Engineer: Carrier domains are known for one serine, the residue that carries the phosphopantetheine arm. Here it lies within the surface the binder is meant to cover. The target is a carrier domain-containing protein from Sorangium, and the binder is a small helical protein. These are the starting sequences.

Target: MKVRTKADVWRCVLETVEELMEDLDQEPGELTPDLTLMGDLGIKSMDVIHLILLLKDRIGRSLTYKDVFGEEQQPPGDLSLAQLSDLVCRGLRITA
Starting binder, the first template: SARERRRQAFFVLRRAQEELNEALKTRPPESQDELARLLSEIVERVAAAQGVPLEDVREPLREARVYLILRYFFGPAAARQ

Predicted structure:
Amino acid sequence: MKVRTKADVWRCVLETVEELMEDLDQEPGELTPDLTLMGDLGIKSMDVIHLILLLKDRIGRSLTYKDVFGEEQQPPGDLSLAQLSDLVCRGLRITA
Amino acid sequence: SARERRRQAFFVLRRAQEELNEALKTRPPESQDELARLLSEIVERVAAAQGVPLEDVREPLREARVYLILRYFFGPAAARQ
């Protein structure tokens, strides 16, 4: 799948979260934009690394933790799926 | 399969983080280099114990180091200074 738009990124995020939850032997239910990674989905800190690398493989473009979360000296707090999608768009320089 | 090898590498990292967290309860790292070395030592041992080639954990480990350094030395409380 070619990833060119924000909608493409959102679809990839959803599919990747489903894949991650399957790898963790968990059933996420319906994934909506307002669900949070840690608070709602119970994703642990190392699972975020897992998620980013699964996204990289699905999108077929280089994507690192720093690309998504920036080079700030502090880790991000909990994020919604919509916020994660926006950060991935930024990391891929996708604006449309 | 490539997916299964990546999945195994991430289970190595999950176990390594659990062991790292236990180690840090009694001896917090004094530097970023010490944390990075401790993490790498634990990952190498866990990978060997689980039969996962070190090549398969190299990329995940690189990303985990960035995250863990930020978490343990530059967490939200430090940013409020």
């Amino acid at each position: 799948m070619k990833v060119r738009t924000k909608a493409d990124v959102w679809r990839c995020v959803l599919e990747t979260v489903e894949e991650l939850m399957e790898d963790l032997d968990q059933e996420p239910g319906e994934l909506t934009p307002d669900l949070t990674l840690m608070g709602d989905l119970g994703i642990k800190s190392m699972d975020v690394i897992h998620l980013i690398l699964l996204l990289k493989d699905r999108i077929g473009r280089s994507l690192t933790y720093k690309d998504v979360f920036g080079e700030e000296q502090q880790p991000p707090g909990d994020l919604s799926l919509a916020q994660l999608s926006d950060l991935v768009c930024r990391g891929l320089r996708i604006t449309a | 399969s490539a997916r299964e090898r990546r999945r195994q590498a991430f289970f190595v990292l999950r176990r390594a983080q659990e062991e790292l967290n236990e180690a840090l309860k009694t001896r917090p790292p004094e530097s970023q280099d010490e944390l990075a070395r401790l993490l790498s030592e634990i990952v190498e041992r866990v990978a060997a114990a689980q039969g996962v080639p070190l090549e398969d954990v190299r990329e995940p480990l690189r990303e985990a180091r960035v995250y863990l350094i930020l978490r343990y030395f530059f967490g939200p409380a430090a940013a409020r200074q």

Engineer: What surrounds that serine, and how does the template meet it?

Analyst: The serine is the target's Ser45. Beside it is a greasy strip, Met46, Ile49, His50 and Leu53, flanked by acids such as Glu19, Asp23 and Asp57, with a loop around Pro75 at the far edge. The binder uses two helices. Helix 1 brings arginines to the acids and Phe10 to the strip; helix 3 brings Glu63, Tyr67, Leu70 and Arg71. The structures and the binding changes alike are what a computational model predicts, not what anyone has observed.

Engineer: The first step is F10Y, on helix 1. It keeps the ring and adds a hydroxyl. What happens?

Analyst: Computed binding goes down, so the template stays as it was. Phe10 rests on the target's Ile49, His50 and Leu53, whereas Tyr10 has no position the model is sure of. A likely reason is that the added polar group suits this mostly greasy spot poorly.

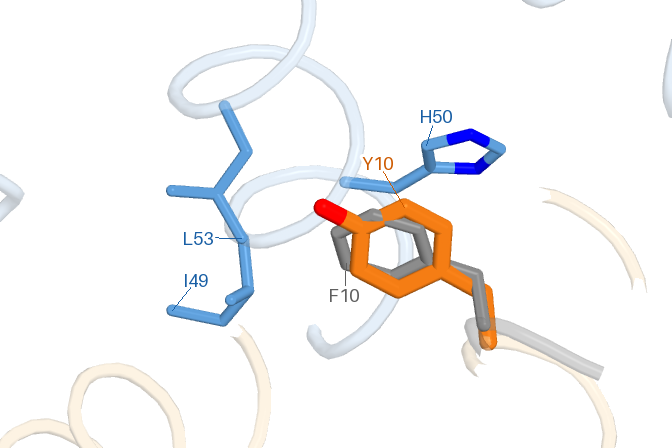
Close-up of F10Y with the target's Ile49, His50 and Leu53; the old side chain is gray, the new one orange and the target's residues blue. Here and below, any dashes link polar atoms that lie close in one sampled model; only those that persist from model to model count as bonds in the text.

Engineer: Next is R6F, one helical turn earlier. It trades a long positive side chain for an aromatic one.

Analyst: The calculation disfavors it, and the template is unchanged. Arg6 forms a salt bridge with the target's Asp57, though it also sits near the like-charged Lys56. Phe6 packs against Leu53 and Leu54 instead, and the binder's Arg3 loses its salt bridge with Glu22. The new greasy contact probably doesn't repay the lost charge pairing.

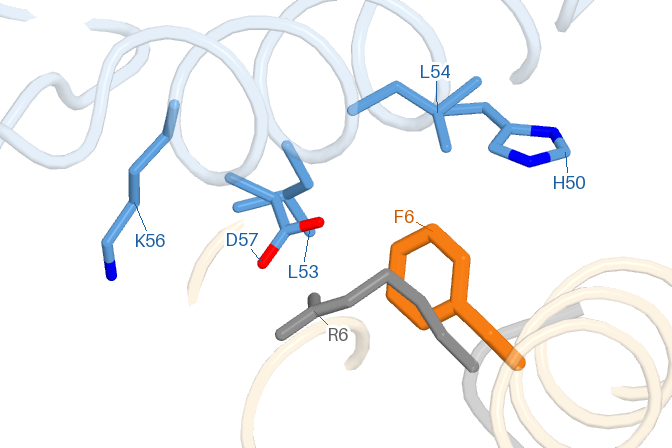
Close-up of R6F with the target's His50, Leu53, Leu54, Lys56 and Asp57.

Engineer: Now to helix 3 and E63M, which replaces an acid with a greasy side chain of similar length.

Analyst: This substitution is expected to reduce affinity, so it is dropped. Glu63's side chain hydrogen-bonds to the backbone of the target's Tyr65 and touches Leu53 and Thr64. Met63 packs on Ile52 and Leu53 but has no such hydrogen bond. Elsewhere, Phe10 loses Ile49. The missing polar contact may well be the main cost.

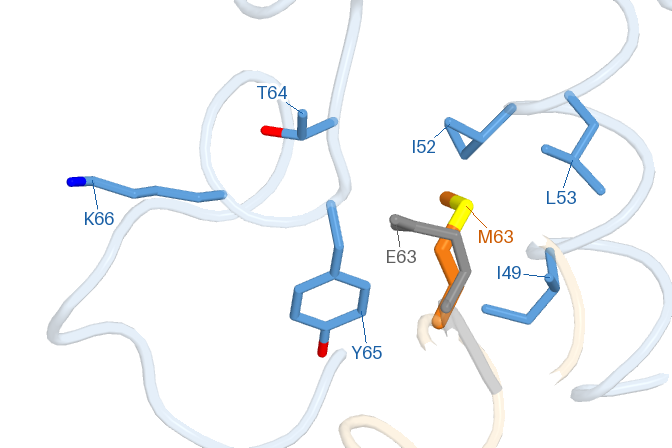
Close-up of E63M with the target's Ile49, Ile52, Leu53, Thr64, Tyr65 and Lys66.

Engineer: R71Q comes next, further along helix 3. The side chain becomes shorter and loses its charge but stays polar.

Analyst: Computed binding goes up, and R71Q joins the template. Arg71 hydrogen-bonds to the target's Ser45; Gln71 gives that up and packs on Pro75. The neighboring Leu70 also gains contact with Pro75, while Glu63 loses its packing on Leu53. The added contact with the proline loop may outweigh the lost hydrogen bond.

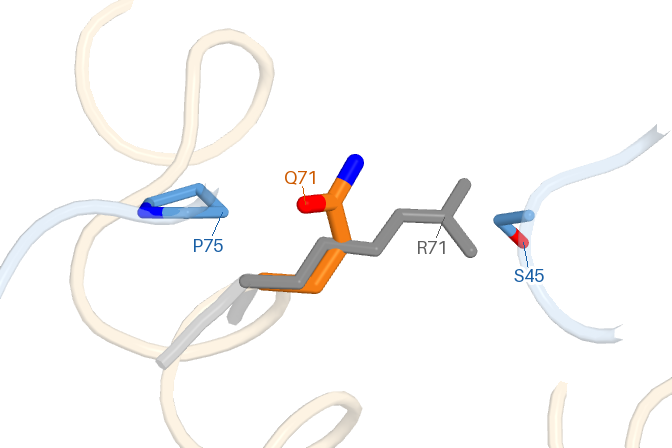
Close-up of R71Q with the target's Ser45 and Pro75.

Engineer: On that new template, the next step is L70Q, right beside it. A greasy side chain gives way to a polar, uncharged one.

Analyst: A predicted gain, so L70Q is kept as well. Leu70 packs on the target's Tyr65, Gln73 and Pro75. Gln70 still touches Tyr65 and Pro75, adds Gln74, and hydrogen-bonds to Tyr65. On helix 1, Arg7 picks up a salt bridge with Asp25. A polar side chain plausibly suits this loop because it can pack and hydrogen-bond at once.

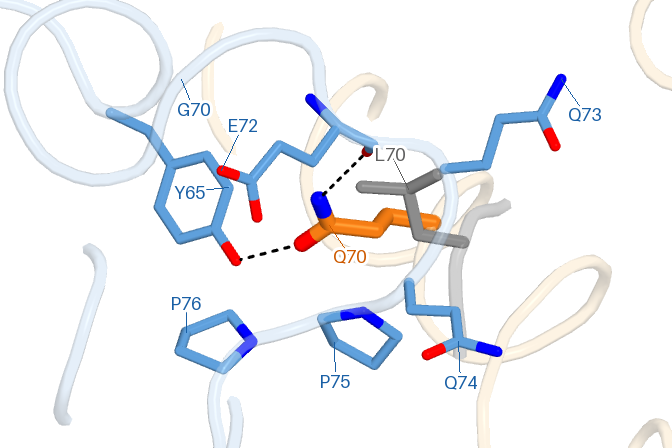
Close-up of L70Q with the target's Tyr65, Gly70, Glu72, Gln73, Gln74, Pro75 and Pro76.

Engineer: Back to position 63, with E63V: short, branched and greasy.

Analyst: The calculation disfavors it strongly, and the template stands. In the current template Glu63 packs on the target's Ile49, Leu53 and Thr64 and hydrogen-bonds to Tyr65's backbone. Val63 keeps Ile49 and touches Tyr65, but the hydrogen bond is gone. Leu13 and Tyr67 also lose their packing on Met46. As with methionine, losing the acid's polar contact is the likeliest cost.

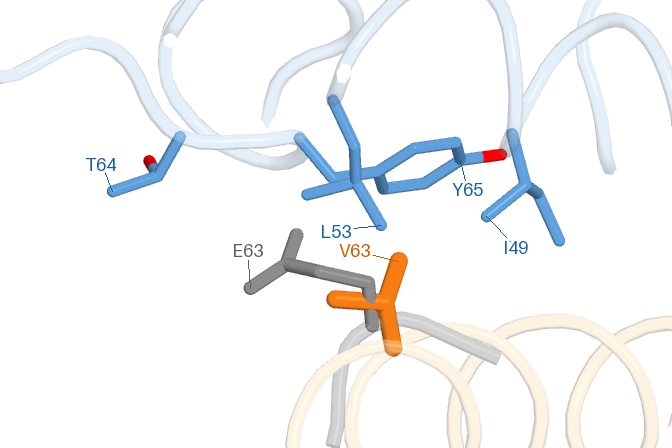
Close-up of E63V with the target's Ile49, Leu53, Thr64 and Tyr65.

Engineer: The same position again, now E63K. It stays long and polar, but the charge flips from negative to positive.

Analyst: A large predicted loss; the template doesn't change. Lys63 settles into no pose the model trusts, so none of Glu63's contacts can be counted on, including the hydrogen bond to the backbone of the target's Tyr65. It seems that a polar side chain isn't enough here if its charge is reversed.

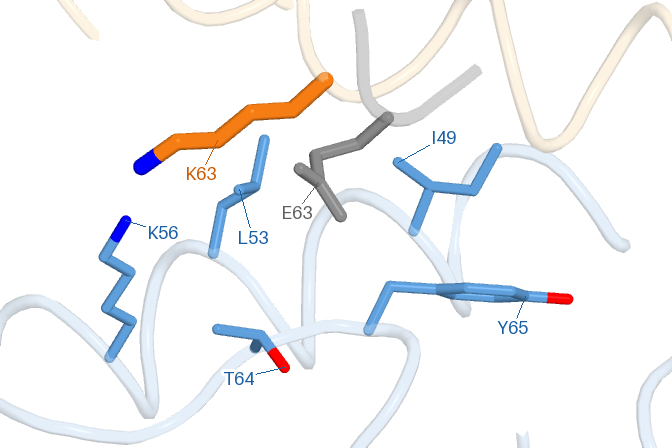
Close-up of E63K with the target's Ile49, Leu53, Lys56, Thr64 and Tyr65.

Engineer: On helix 1, L13M swaps one greasy side chain for a longer, unbranched one.

Analyst: This one is expected to enhance affinity, and it enters the template. The contacts don't say why. Leu13 packs on the target's Met46, and so does Met13. The only other listed change is a loss, Glu63's packing on Leu53.

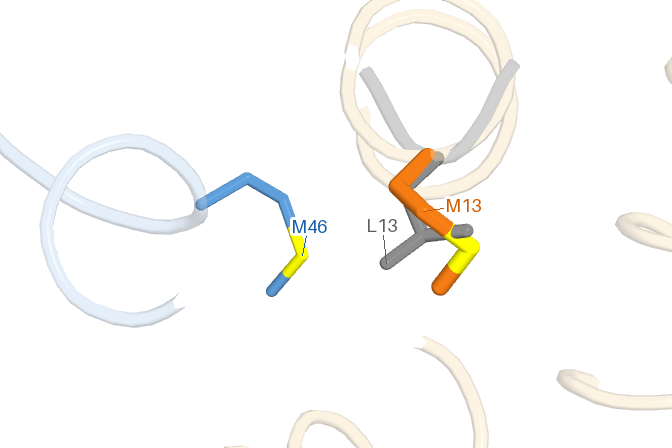
Close-up of L13M with the target's Met46.

Engineer: With L13M in place, the next substitution is Y67N on helix 3. A large aromatic ring becomes a small polar side chain.

Analyst: Computed binding falls sharply, and the template is kept. Tyr67 spreads over the target's Ser45, Met46, Ile49 and Tyr65. Asn67 holds on to Ile49 and Tyr65, even hydrogen-bonding to the latter, but leaves Ser45 and Met46. Nearby, Leu68 loses Met46 and Gln70 loses its packing on Tyr65. Asparagine is probably too small to cover what the ring covers.

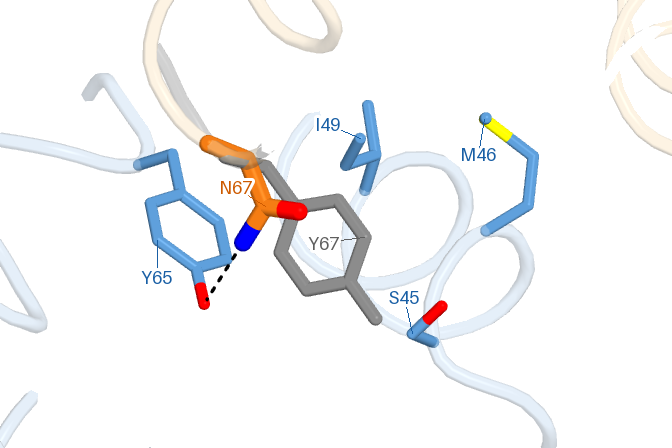
Close-up of Y67N with the target's Ser45, Met46, Ile49 and Tyr65.

Engineer: Position 63 once more, with E63R, the bulkier of the two common basic side chains.

Analyst: The predicted loss is large, so the template remains. Glu63 touches the target's Ile49 and Thr64 and hydrogen-bonds to Tyr65's backbone. Arg63, like lysine before it, finds no dependable pose. Again the likely problem is a positive charge where the acid made its polar contact.

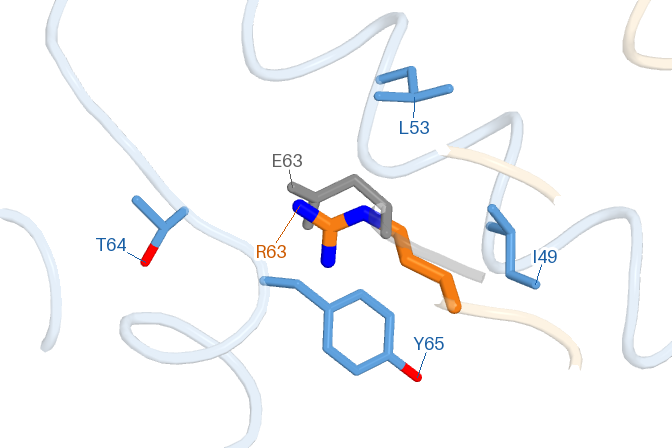
Close-up of E63R with the target's Ile49, Leu53, Thr64 and Tyr65.

Engineer: And position 6 again, this time R6Q, which removes the charge but keeps the side chain polar.

Analyst: Computed binding hardly moves, so the template is left alone. Arg6 has a salt bridge with the target's Asp57 and packs on His50 and Leu54. Gln6 loses that packing but still reaches Asp57 through a hydrogen bond. Keeping a polar link to Asp57 may be why glutamine holds level where phenylalanine did not.

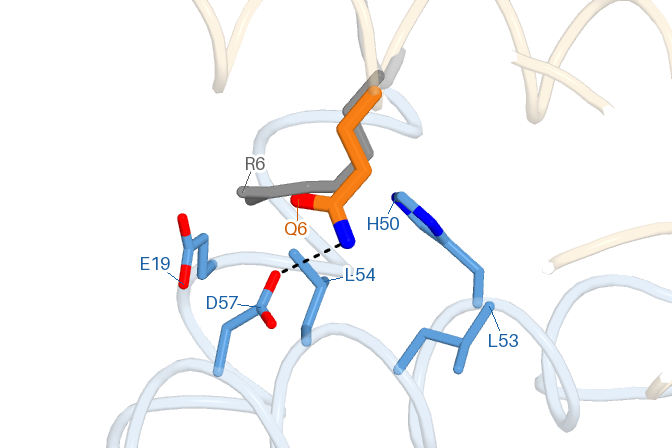
Close-up of R6Q with the target's Glu19, His50, Leu53, Leu54 and Asp57.

Engineer: P60W is next, on helix 3. The compact proline becomes the largest aromatic side chain.

Analyst: The substitution is disfavored by the calculation, and the template holds. Pro60 packs on the target's Leu53. Trp60 moves to Met46, Ile49 and His50 and hydrogen-bonds to Met46's backbone. In exchange, Phe10 and Met13 both lose Met46. The bulky ring is probably displacing helix 1 contacts that were already working.

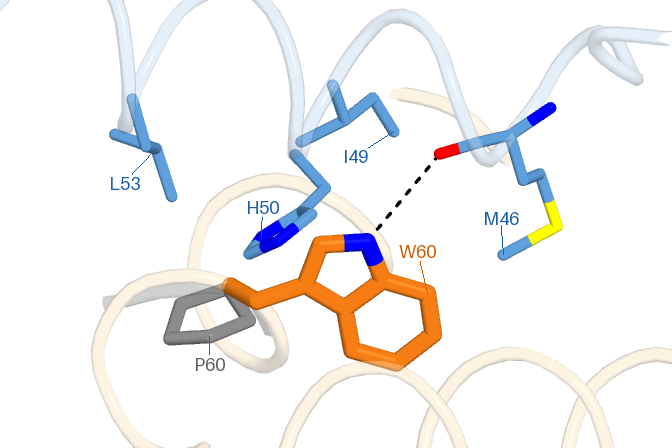
Close-up of P60W with the target's Met46, Ile49, His50 and Leu53.

Engineer: Now position 70 again: Q70K, from a neutral polar side chain to a positive one.

Analyst: Predicted affinity drops a long way, and the template stays. Gln70 hydrogen-bonds to the target's Tyr65 and to the backbone of Phe69, Gly70 and Gln73. Lys70 still packs on Tyr65 and Pro75 and bonds to the backbone of Gly70 and Glu72, but the hydrogen bond to Tyr65 is lost. So is Arg7's salt bridge with Asp25. Lysine seems a poorer match for this network than the uncharged amide.

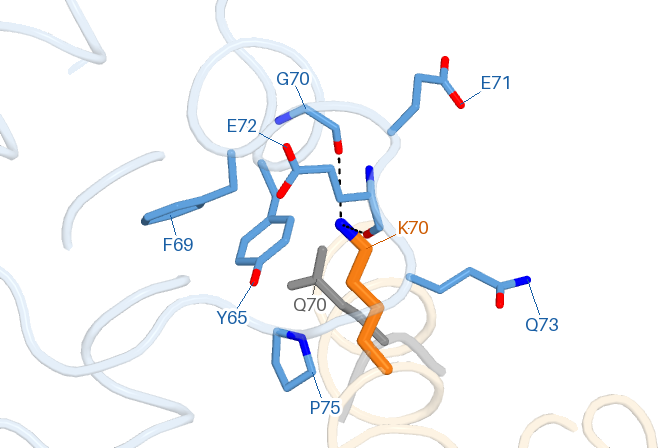
Close-up of Q70K with the target's Tyr65, Phe69, Gly70, Glu71, Glu72, Gln73 and Pro75.

Engineer: Position 60 returns with P60V, which is close to proline in size and still greasy.

Analyst: Computed binding goes down heavily; the template is unchanged. The local contact doesn't explain it, since Pro60 and Val60 both pack on the target's Leu53. The visible losses are elsewhere: Phe10 leaves Met46 and Asp47, and Val66 leaves Tyr65. Why this swap should cause them is unclear.

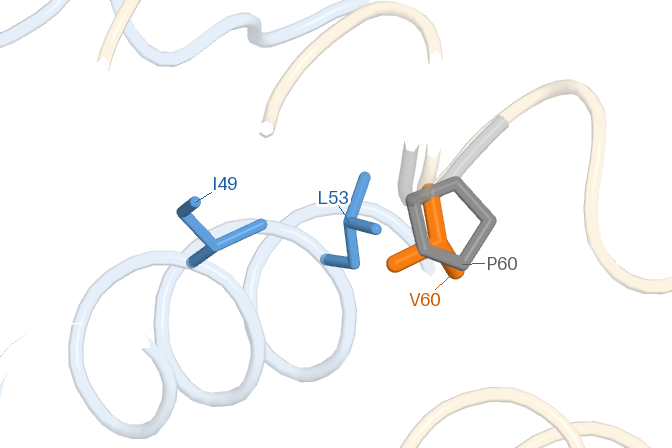
Close-up of P60V with the target's Ile49 and Leu53.

Engineer: F11M is on helix 1, next to Phe10. It exchanges a ring for a flexible greasy chain.

Analyst: A predicted loss, and the template carries on as before. Phe11 only grazes the target's Asp23, and Met11 has no lasting contact at all, so direct contact explains little. More telling are the losses elsewhere: Arg3 its packing on Glu19, Tyr67 and Leu68 theirs on Met46. Phe11 may matter more for supporting its neighbors than for touching the target.

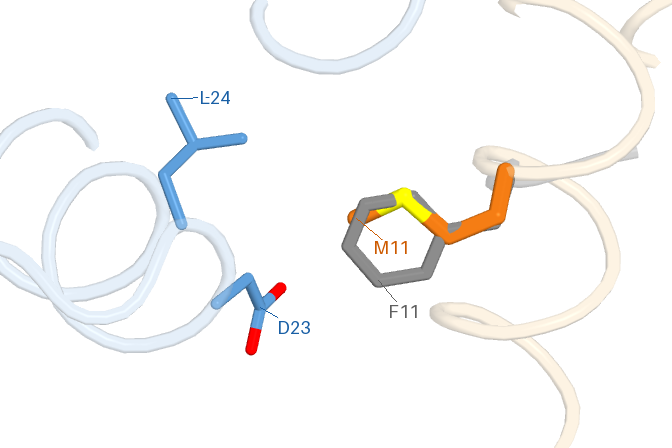
Close-up of F11M with the target's Asp23 and Leu24.

Engineer: Then A64M, on helix 3, which puts a long side chain where there was a very small one.

Analyst: It is expected to reduce affinity, so it isn't carried forward. Ala64 packs on the target's Met46, while Met64 reaches Ile49 instead. Met13 and Leu68 then lose Met46, and Arg3 loses its packing on Glu19. The extra bulk probably crowds neighbors that share Met46.

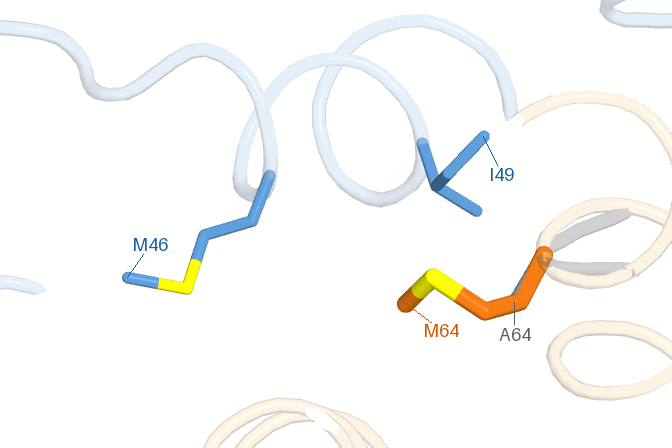
Close-up of A64M with the target's Met46 and Ile49.

Engineer: Which design stands at the end?

Analyst: The template carrying R71Q, L70Q and L13M. Its computed binding is far better than the starting design's, and its interface is modelled with confidence.

Final binder: SARERRRQAFFVMRRAQEELNEALKTRPPESQDELARLLSEIVERVAAAQGVPLEDVREPLREARVYLIQQYFFGPAAARQ

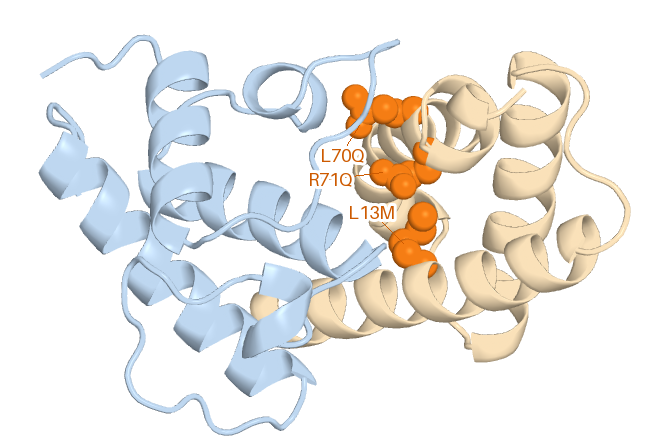
The whole final complex, with the target in pale blue, the binder in pale orange and the side chains that differ from the start as orange spheres.

Engineer: So what does this target want from a binder?

Analyst: On helix 1, the predictions favor polar side chains facing the acids. Position 6 should keep a polar link to Asp57, through arginine or glutamine. Arg3, Arg7 and Arg14 also pair with acids, though no substitution tests them. Position 10 favors phenylalanine over tyrosine, and position 13 favors methionine over leucine for reasons the contacts don't show.

On helix 3, position 63 favors glutamate, which bonds to Tyr65's backbone; both greasy and basic replacements lose. Position 67 wants a broad aromatic ring over Ser45 and Met46, rather than a small asparagine. Near the Pro75 loop, glutamine is favored at 70 and 71, and lysine at 70 is best avoided. Proline at 60 and alanine at 64 are better left alone: tryptophan and valine both lose at 60, and methionine crowds 64. Phe11 is worth keeping too, although it barely meets the target.